# Minibinder substitutions against ribosomal protein uS9

The target is small ribosomal subunit protein uS9.

Target sequence: MANTQYAGTGRRKVSVARVRLTPGSGKITINNRSFEEYIPAANLRAVVIQPFAVTSTDGTYDVNVNVVGGGFAGQAGATRHGIARALLQVDPDFRPALKSAGLLTRDSRMVERKKPGLKKARRASQFSKR

Starting minibinder, the first template: DRERMAKRLVKRFVNKLLKGEITEAEAKKELAKAVKRLGLTVAEVYRAIDDKLEESESEEAIRKYQTLLKIFAQIVADMEAQ

Backbone model:
């Protein structure tokens, strides 16, 4: 098992993320762009790295992601899911933490609650056309 | 309802962390007690943190929600080790 690359595919709505982890310093590259460049919204970046937080592996792996489909929110969720699955290849003992946090669910429903933002915008947050 | 209760709890702890009213060690102890007292499940608390991260506009608040996520993961790991 000298393979230093761990892979996982994640999905959220129409977004599909192919994630590859290699031992490193925590550098994240998505679609050949830096993490901050590809996802400027800090809250979505926080979503992506949740699997590292719950497994205490922040800064341990470099992440390379190819993601397609959907918008940035769906892609962030897909990437999170793919990271979680790749971490299972790193160490199967991460499964309880990842499962408890809902990051491995057989469905891709961490963000698919279909809250008002999916079918209709939350009316309080939608601006009238005025 | 339980979802709102969990979100309020998580927000309260993040606000205390932001204001420096509680240390991370104190937050770990007190959050564990509060979750047990309120009868919240591990899944409900994680979901609340996730929702709050997605809703947050302040980078400092986002960092504190990330900190709380790590604290809660430690609480869960401690529970599973028992």
């Amino acid at each position: 098992m000298a393979n230093t690359q761990y892979a996982g595919t994640g999905r959220r709505k129409v977004s599909v993320a192919r994630v590859r982890l290699t031992p490193g310093s925590g550098k994240i590259t998505i679609n050949n762009r830096s993490f901050e460049e590809y996802i400027p919204a800090a809250n979505l970046r926080a979503v992506v790295i949740q699997p590292f937080a719950v497994t205490s592996t922040d800064g341990t792996y470099d992440v390379n992601v190819n993601v397609v489909g959907g918008g940035f929110a769906g892609q962030a969720g897909a990437t999170r899911h793919g990271i979680a699955r790749a971490l299972l290849q790193v160490d199967p003992d991460f499964r309880p933490a990842l499962k408890s946090a809902g990051l491995l669910t057989r469905d891709s429903r961490m963000v698919e609650r279909k809250k008002p933002g999916l079918k209709k915008a939350r009316r309080a947050s939608q601006f009238s056309k005025r | 309802d339980r979802e709102r209760m969990a979100k309020r709890l998580v927000k309260r702890f993040v606000n205390k962390l932001l204001k420096g009213e509680i240390t991370e060690a104190e937050a770990k102890k007190e959050l564990a007690k509060a979750v047990k007292r309120l009868g919240l499940t591990v899944a409900e608390v994680y979901r609340a943190i996730d929702d709050k991260l997605e809703e947050s506009e302040s980078e400092e608040a986002i960092r504190k929600y990330q900190t709380l996520l790590k604290i809660f993961a430690q609480i869960v790991a401690d529970m599973e080790a028992q």

All structures and outcomes here come from computed predictions, not from measurements of structure or affinity.

## 1. L53G

L53G, in binder helix 3, greatly reduces predicted binding. Leu53 rests against the target's Ala46 and Gln50, whereas the glycine candidate has no reliable docked position. Glycine removes the side chain and tends to destabilize helices, and either effect could be responsible.

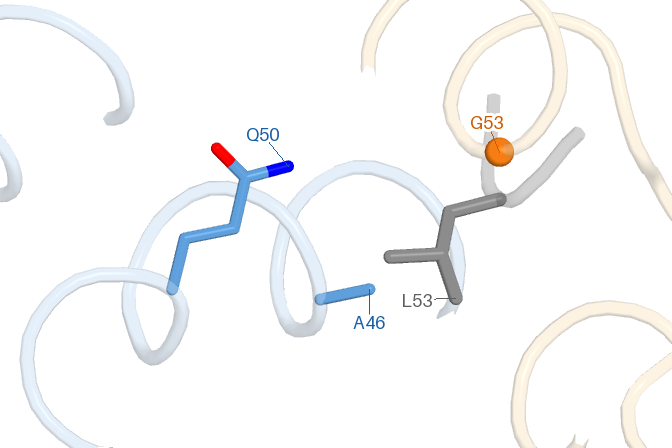
L53G beside target Ala46 and Gln50, with the old side chain in gray, the new residue in orange and target residues in blue. Dashes in these pictures mark polar contacts in a single prediction; some don't hold up in repeat predictions, and the text doesn't count them.

## 2. R47L

With R47L in helix 3, the modelled interaction gets much weaker. Binder Arg47 lies near the target's Arg113, so leucine might seem to relieve a repulsion, yet the model can no longer place the binder with confidence. The contacts do not explain this loss.

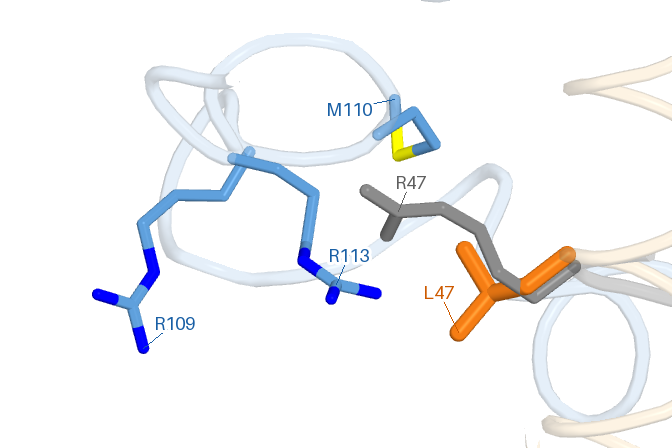
R47L laid onto the template's pose, with target Arg109, Met110 and Arg113.

## 3. Q66T

Q66T, in helix 4, leaves predicted binding about the same. Binder Gln66 lies against target Ala46, while the shorter threonine only grazes Ala46 and Ile49. Glutamine's packing appears to contribute little, and the template stays as it is.

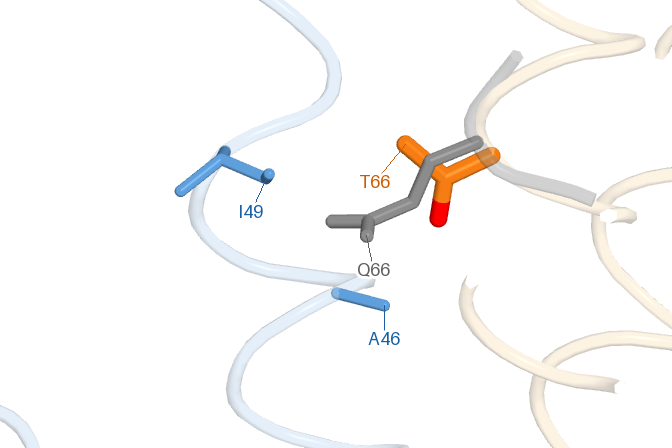
Q66T with target Ala46 and Ile49.

## 4. E54D

The helix 3 substitution E54D is expected to hurt badly. Binder Glu54 makes a backbone hydrogen bond with target Asn43 and leans on Val47, but with aspartate no dependable pose emerges. Both residues are negatively charged, so glutamate's extra reach or greater helix preference probably matters.

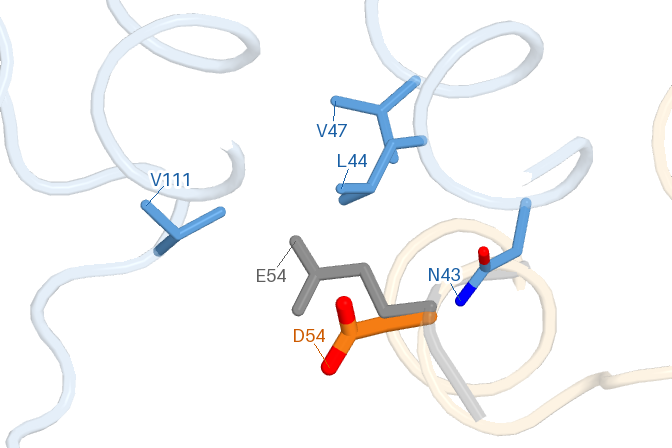
E54D superimposed on the template's pose, with target Asn43, Leu44, Val47 and Val111.

## 5. D50W

The candidate with D50W in helix 3 is less likely to bind, by the model. Binder Asp50 hydrogen-bonds to target Gln50 and forms a salt bridge with Arg80. Tryptophan trades these bonds for packing against target Gln50, Ala101 and Leu103, and the binder shifts. The bulky ring apparently fails to repay the lost polar bonds.

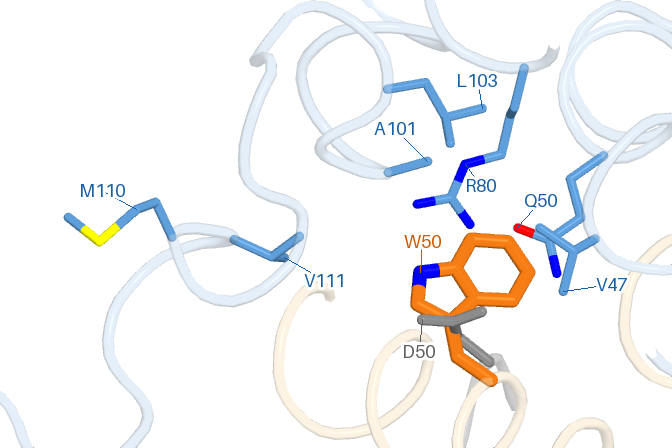
D50W amid target residues including Gln50, Arg80, Ala101 and Leu103.

## 6. L69S

Predicted binding falls sharply with L69S, in helix 4. Binder Leu69 covers the target's Gln50, Ala53 and Val54, and the serine candidate cannot be docked convincingly. Serine is probably too small to fill this largely nonpolar patch.

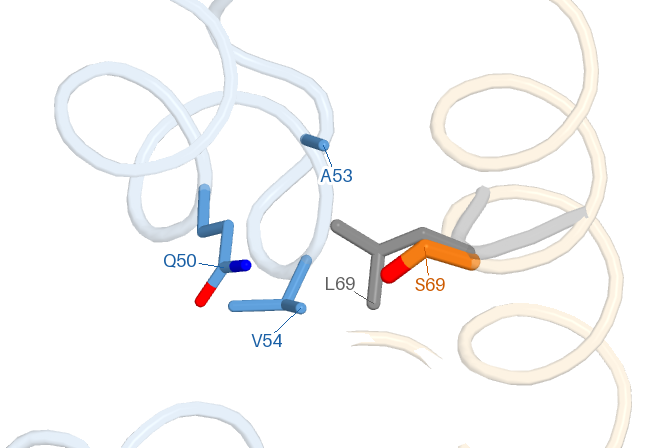
L69S laid onto the template's pose, with target Gln50, Ala53 and Val54.

## 7. D50Y

D50Y, in helix 3, improves predicted binding, and this candidate becomes the template. Aspartate's bonds to target Gln50 and Arg80 give way to a tyrosine that packs against target Gln50 and Met110 and hydrogen-bonds to the backbone of Ala101. Since tryptophan fares worse, an aromatic ring alone is not enough. The likely advantage is a smaller ring with a hydroxyl able to reach the target's backbone.

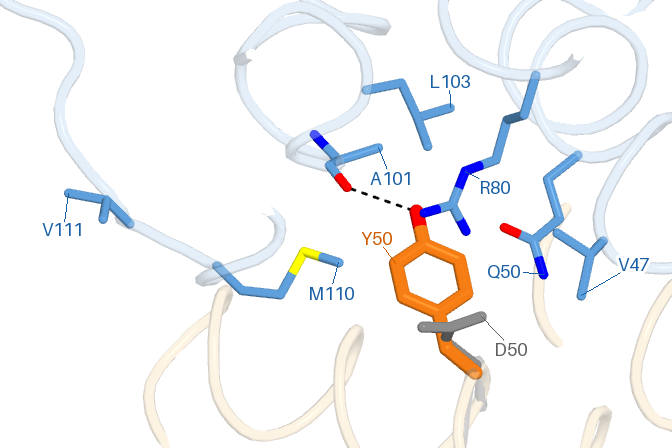
D50Y amid target residues including Gln50, Arg80, Ala101 and Met110.

## 8. L69H

With L69H in helix 4, predicted binding is essentially unchanged, and the template keeps leucine. Histidine retains the contact with target Gln50 but loses those with Ala53 and Val54. Unlike serine, it is close to leucine in size, which may be why it is tolerated.

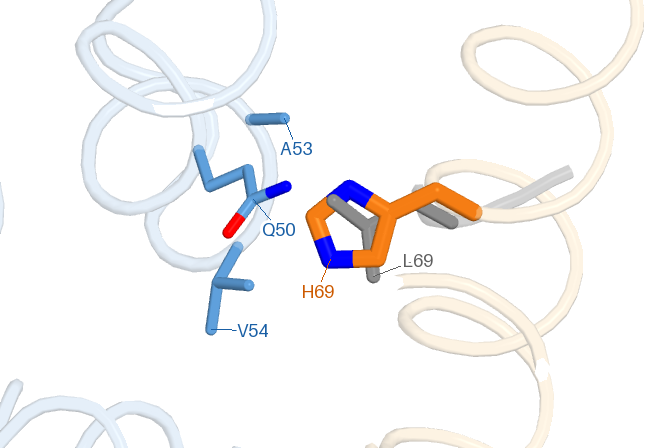
L69H with target Gln50, Ala53 and Val54.

## 9. L53I

The modelled interaction gets much stronger with L53I in helix 3, and the substitution joins D50Y in the template. In the Tyr50 background, binder Leu53 only brushes target Asn43, Ala46 and Gln50, and isoleucine does the same. The contacts therefore leave the gain unexplained. Together with the glycine result, it suggests that both the presence and the shape of a nonpolar side chain matter here.

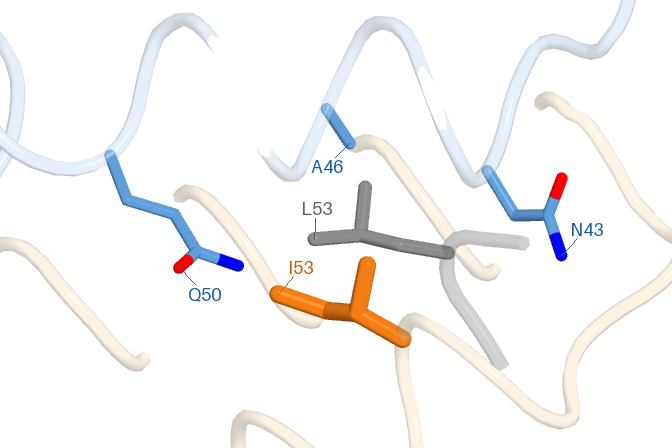
L53I with target Asn43, Ala46 and Gln50.

## 10. L69E

L69E, in helix 4, makes the candidate far less likely to bind, by the model. Leucine's packing against target Gln50, Ala53 and Val54 gives way to an uncertain pose. As the polar but mostly neutral histidine is tolerated, the likely problem is burying a negative charge against this patch.

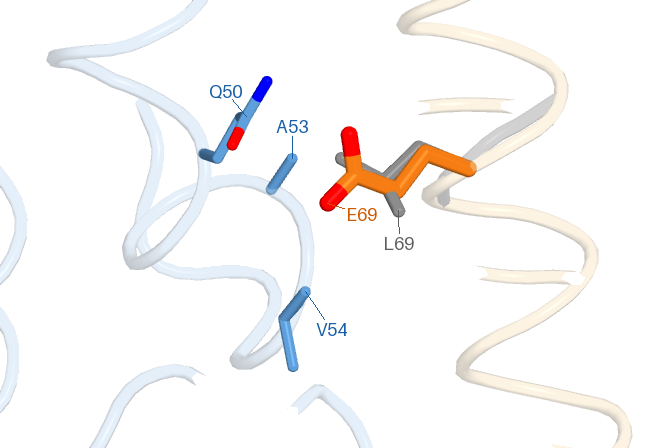
L69E superimposed on the template's pose, with target Gln50, Ala53 and Val54.

## 11. E3I

E3I, in helix 1, is expected to make little difference and is not carried forward. Neither glutamate nor isoleucine keeps a lasting contact with the target, which probably explains why so large a chemical change has so little effect.

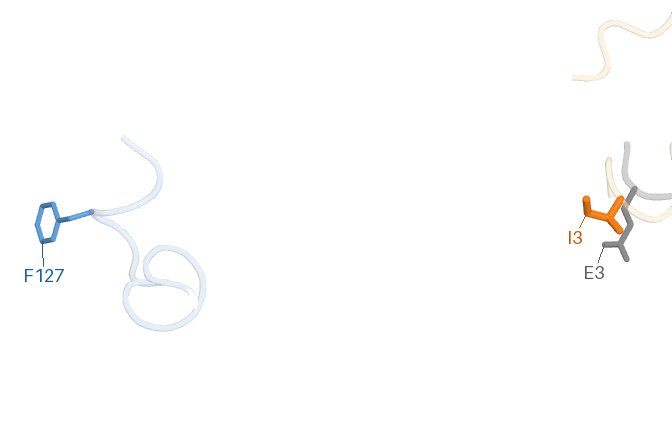
E3I with target Phe127.

## 12. Y46W

Predicted binding is greatly reduced by Y46W in helix 3. Binder Tyr46 sits against target Ser100 and Ala101. Tryptophan touches target Val54 and Ala101 and hydrogen-bonds to the backbone of Ser100, which looks favorable locally. Elsewhere, however, binder Leu69 loses its contact with target Val54, and binder Glu80 loses its hydrogen bond to Ser100. The larger ring may gain its contacts at the expense of helix 4.

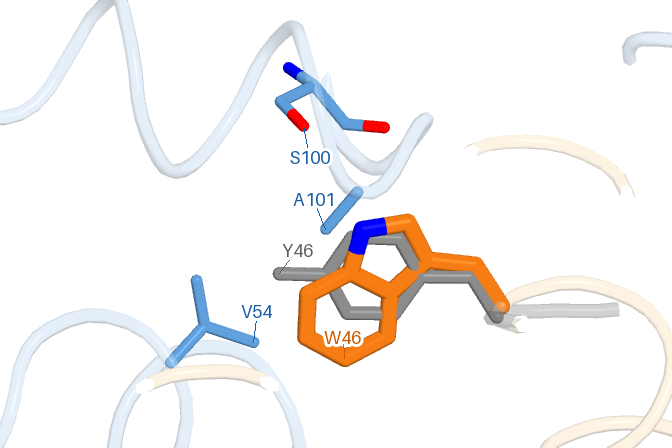
Y46W with target Val54, Ser100 and Ala101.

## 13. V76Q

V76Q, in helix 4, weakens the modelled interaction. Valine and glutamine both just skim target Ser100, so the contacts offer no clear reason. The template keeps valine.

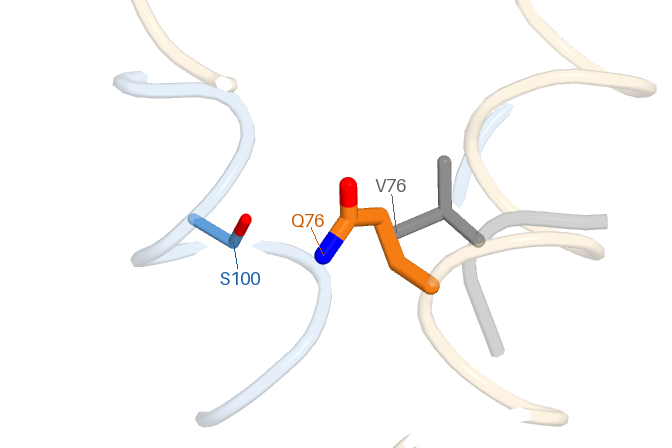
V76Q with target Ser100.

## 14. Q66L

The helix 4 substitution Q66L is expected to help, and it enters the template. Binder Gln66 touches target Ala46 and hydrogen-bonds to its backbone. Leucine gives up that bond but packs against both Ala46 and Ile49. The pose also shifts, moving binder Lys70 from target Ala53 to Ser56. Leucine plausibly suits the two nonpolar target residues, which the shorter threonine hardly reaches.

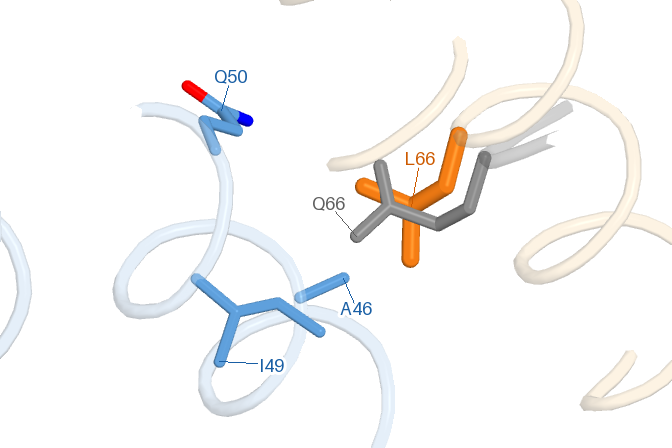
Q66L with target Ala46, Ile49 and Gln50.

## 15. K70E

With K70E in helix 4, the modelled interaction becomes far weaker. Binder Lys70 lies against target Ser56, whereas glutamate meets target Pro40 in a displaced pose. In the starting design the lysine forms a salt bridge with target Asp58, so a negative charge may be unwelcome in this area, although the current template lacks that bridge.

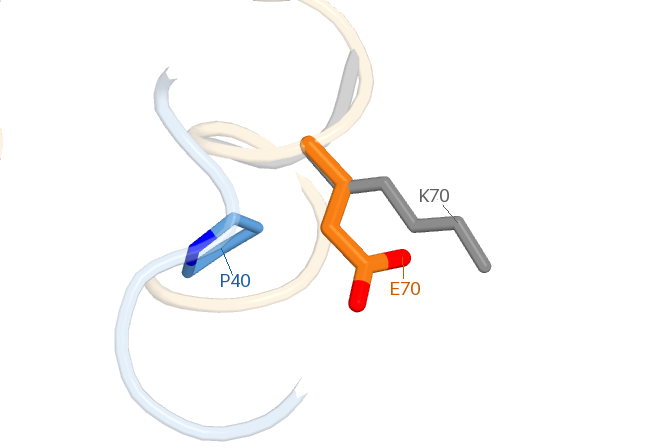
K70E with target Pro40, the template laid onto the candidate's pose.

## 16. E80I

Predicted binding holds roughly steady with E80I, near the end of helix 4, and the template is retained. Binder Glu80's hydrogen bond to target Ser100 is replaced by a glancing contact with target Pro96 as the binder moves. That bond appears to be dispensable.

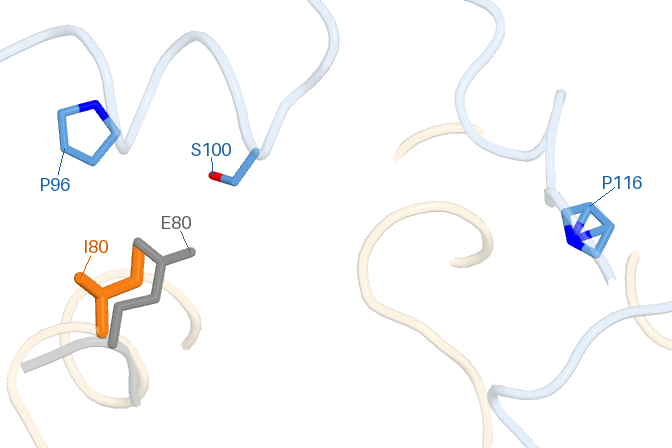
E80I with target Pro96, Ser100 and Pro116.

## The best candidate and what the predictions favor

The top-ranked candidate carries D50Y, L53I and Q66L. Its predicted binding is much improved over the start, and its interface is modelled with confidence.

Final sequence: DRERMAKRLVKRFVNKLLKGEITEAEAKKELAKAVKRLGLTVAEVYRAIYDKIEESESEEAIRKYLTLLKIFAQIVADMEAQ

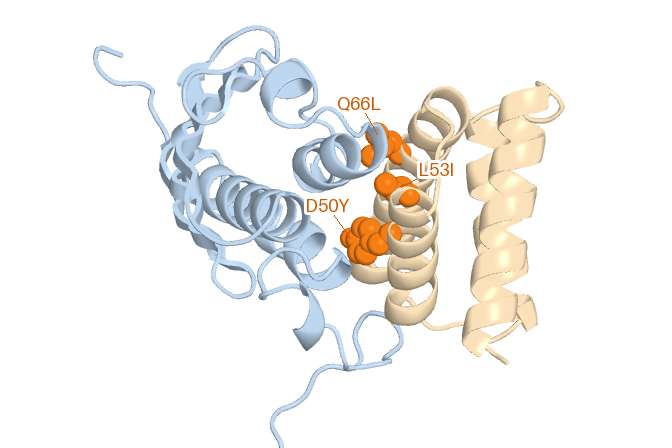
The whole final complex, with the target in pale blue, the binder in pale orange and the side chains changed by D50Y, L53I and Q66L as orange spheres.

The predictions favor a binder that lays helices 3 and 4 across the target's Ala42 to Val54 stretch and its Ser100 and Ala101, with closely fitted side chains. On helix 3, they favor Tyr46 against target Ser100 and Ala101, and Tyr50 combining packing with a hydrogen bond to the target backbone at Ala101. They also prefer the branched Ile53 at target Ala46 and the full length of Glu54 at target Asn43 and Val47.

On helix 4, the model favors medium-sized nonpolar residues: Leu66 against target Ala46 and Ile49, and Leu69 against target Gln50, Ala53 and Val54, where histidine is also tolerated. Binder Glu59, Ile62 and Ala73 make contacts too, but are untested. Binder Arg47, Lys70 and Val76 each outrank the one alternative tried, for less certain reasons, while positions 3 and 80 accept isoleucine with little predicted effect.

By the model, the changes to avoid in the binder are shrinking positions 53, 54 or 69, placing tryptophan at 46 or 50, and introducing a negative charge at 69 or 70.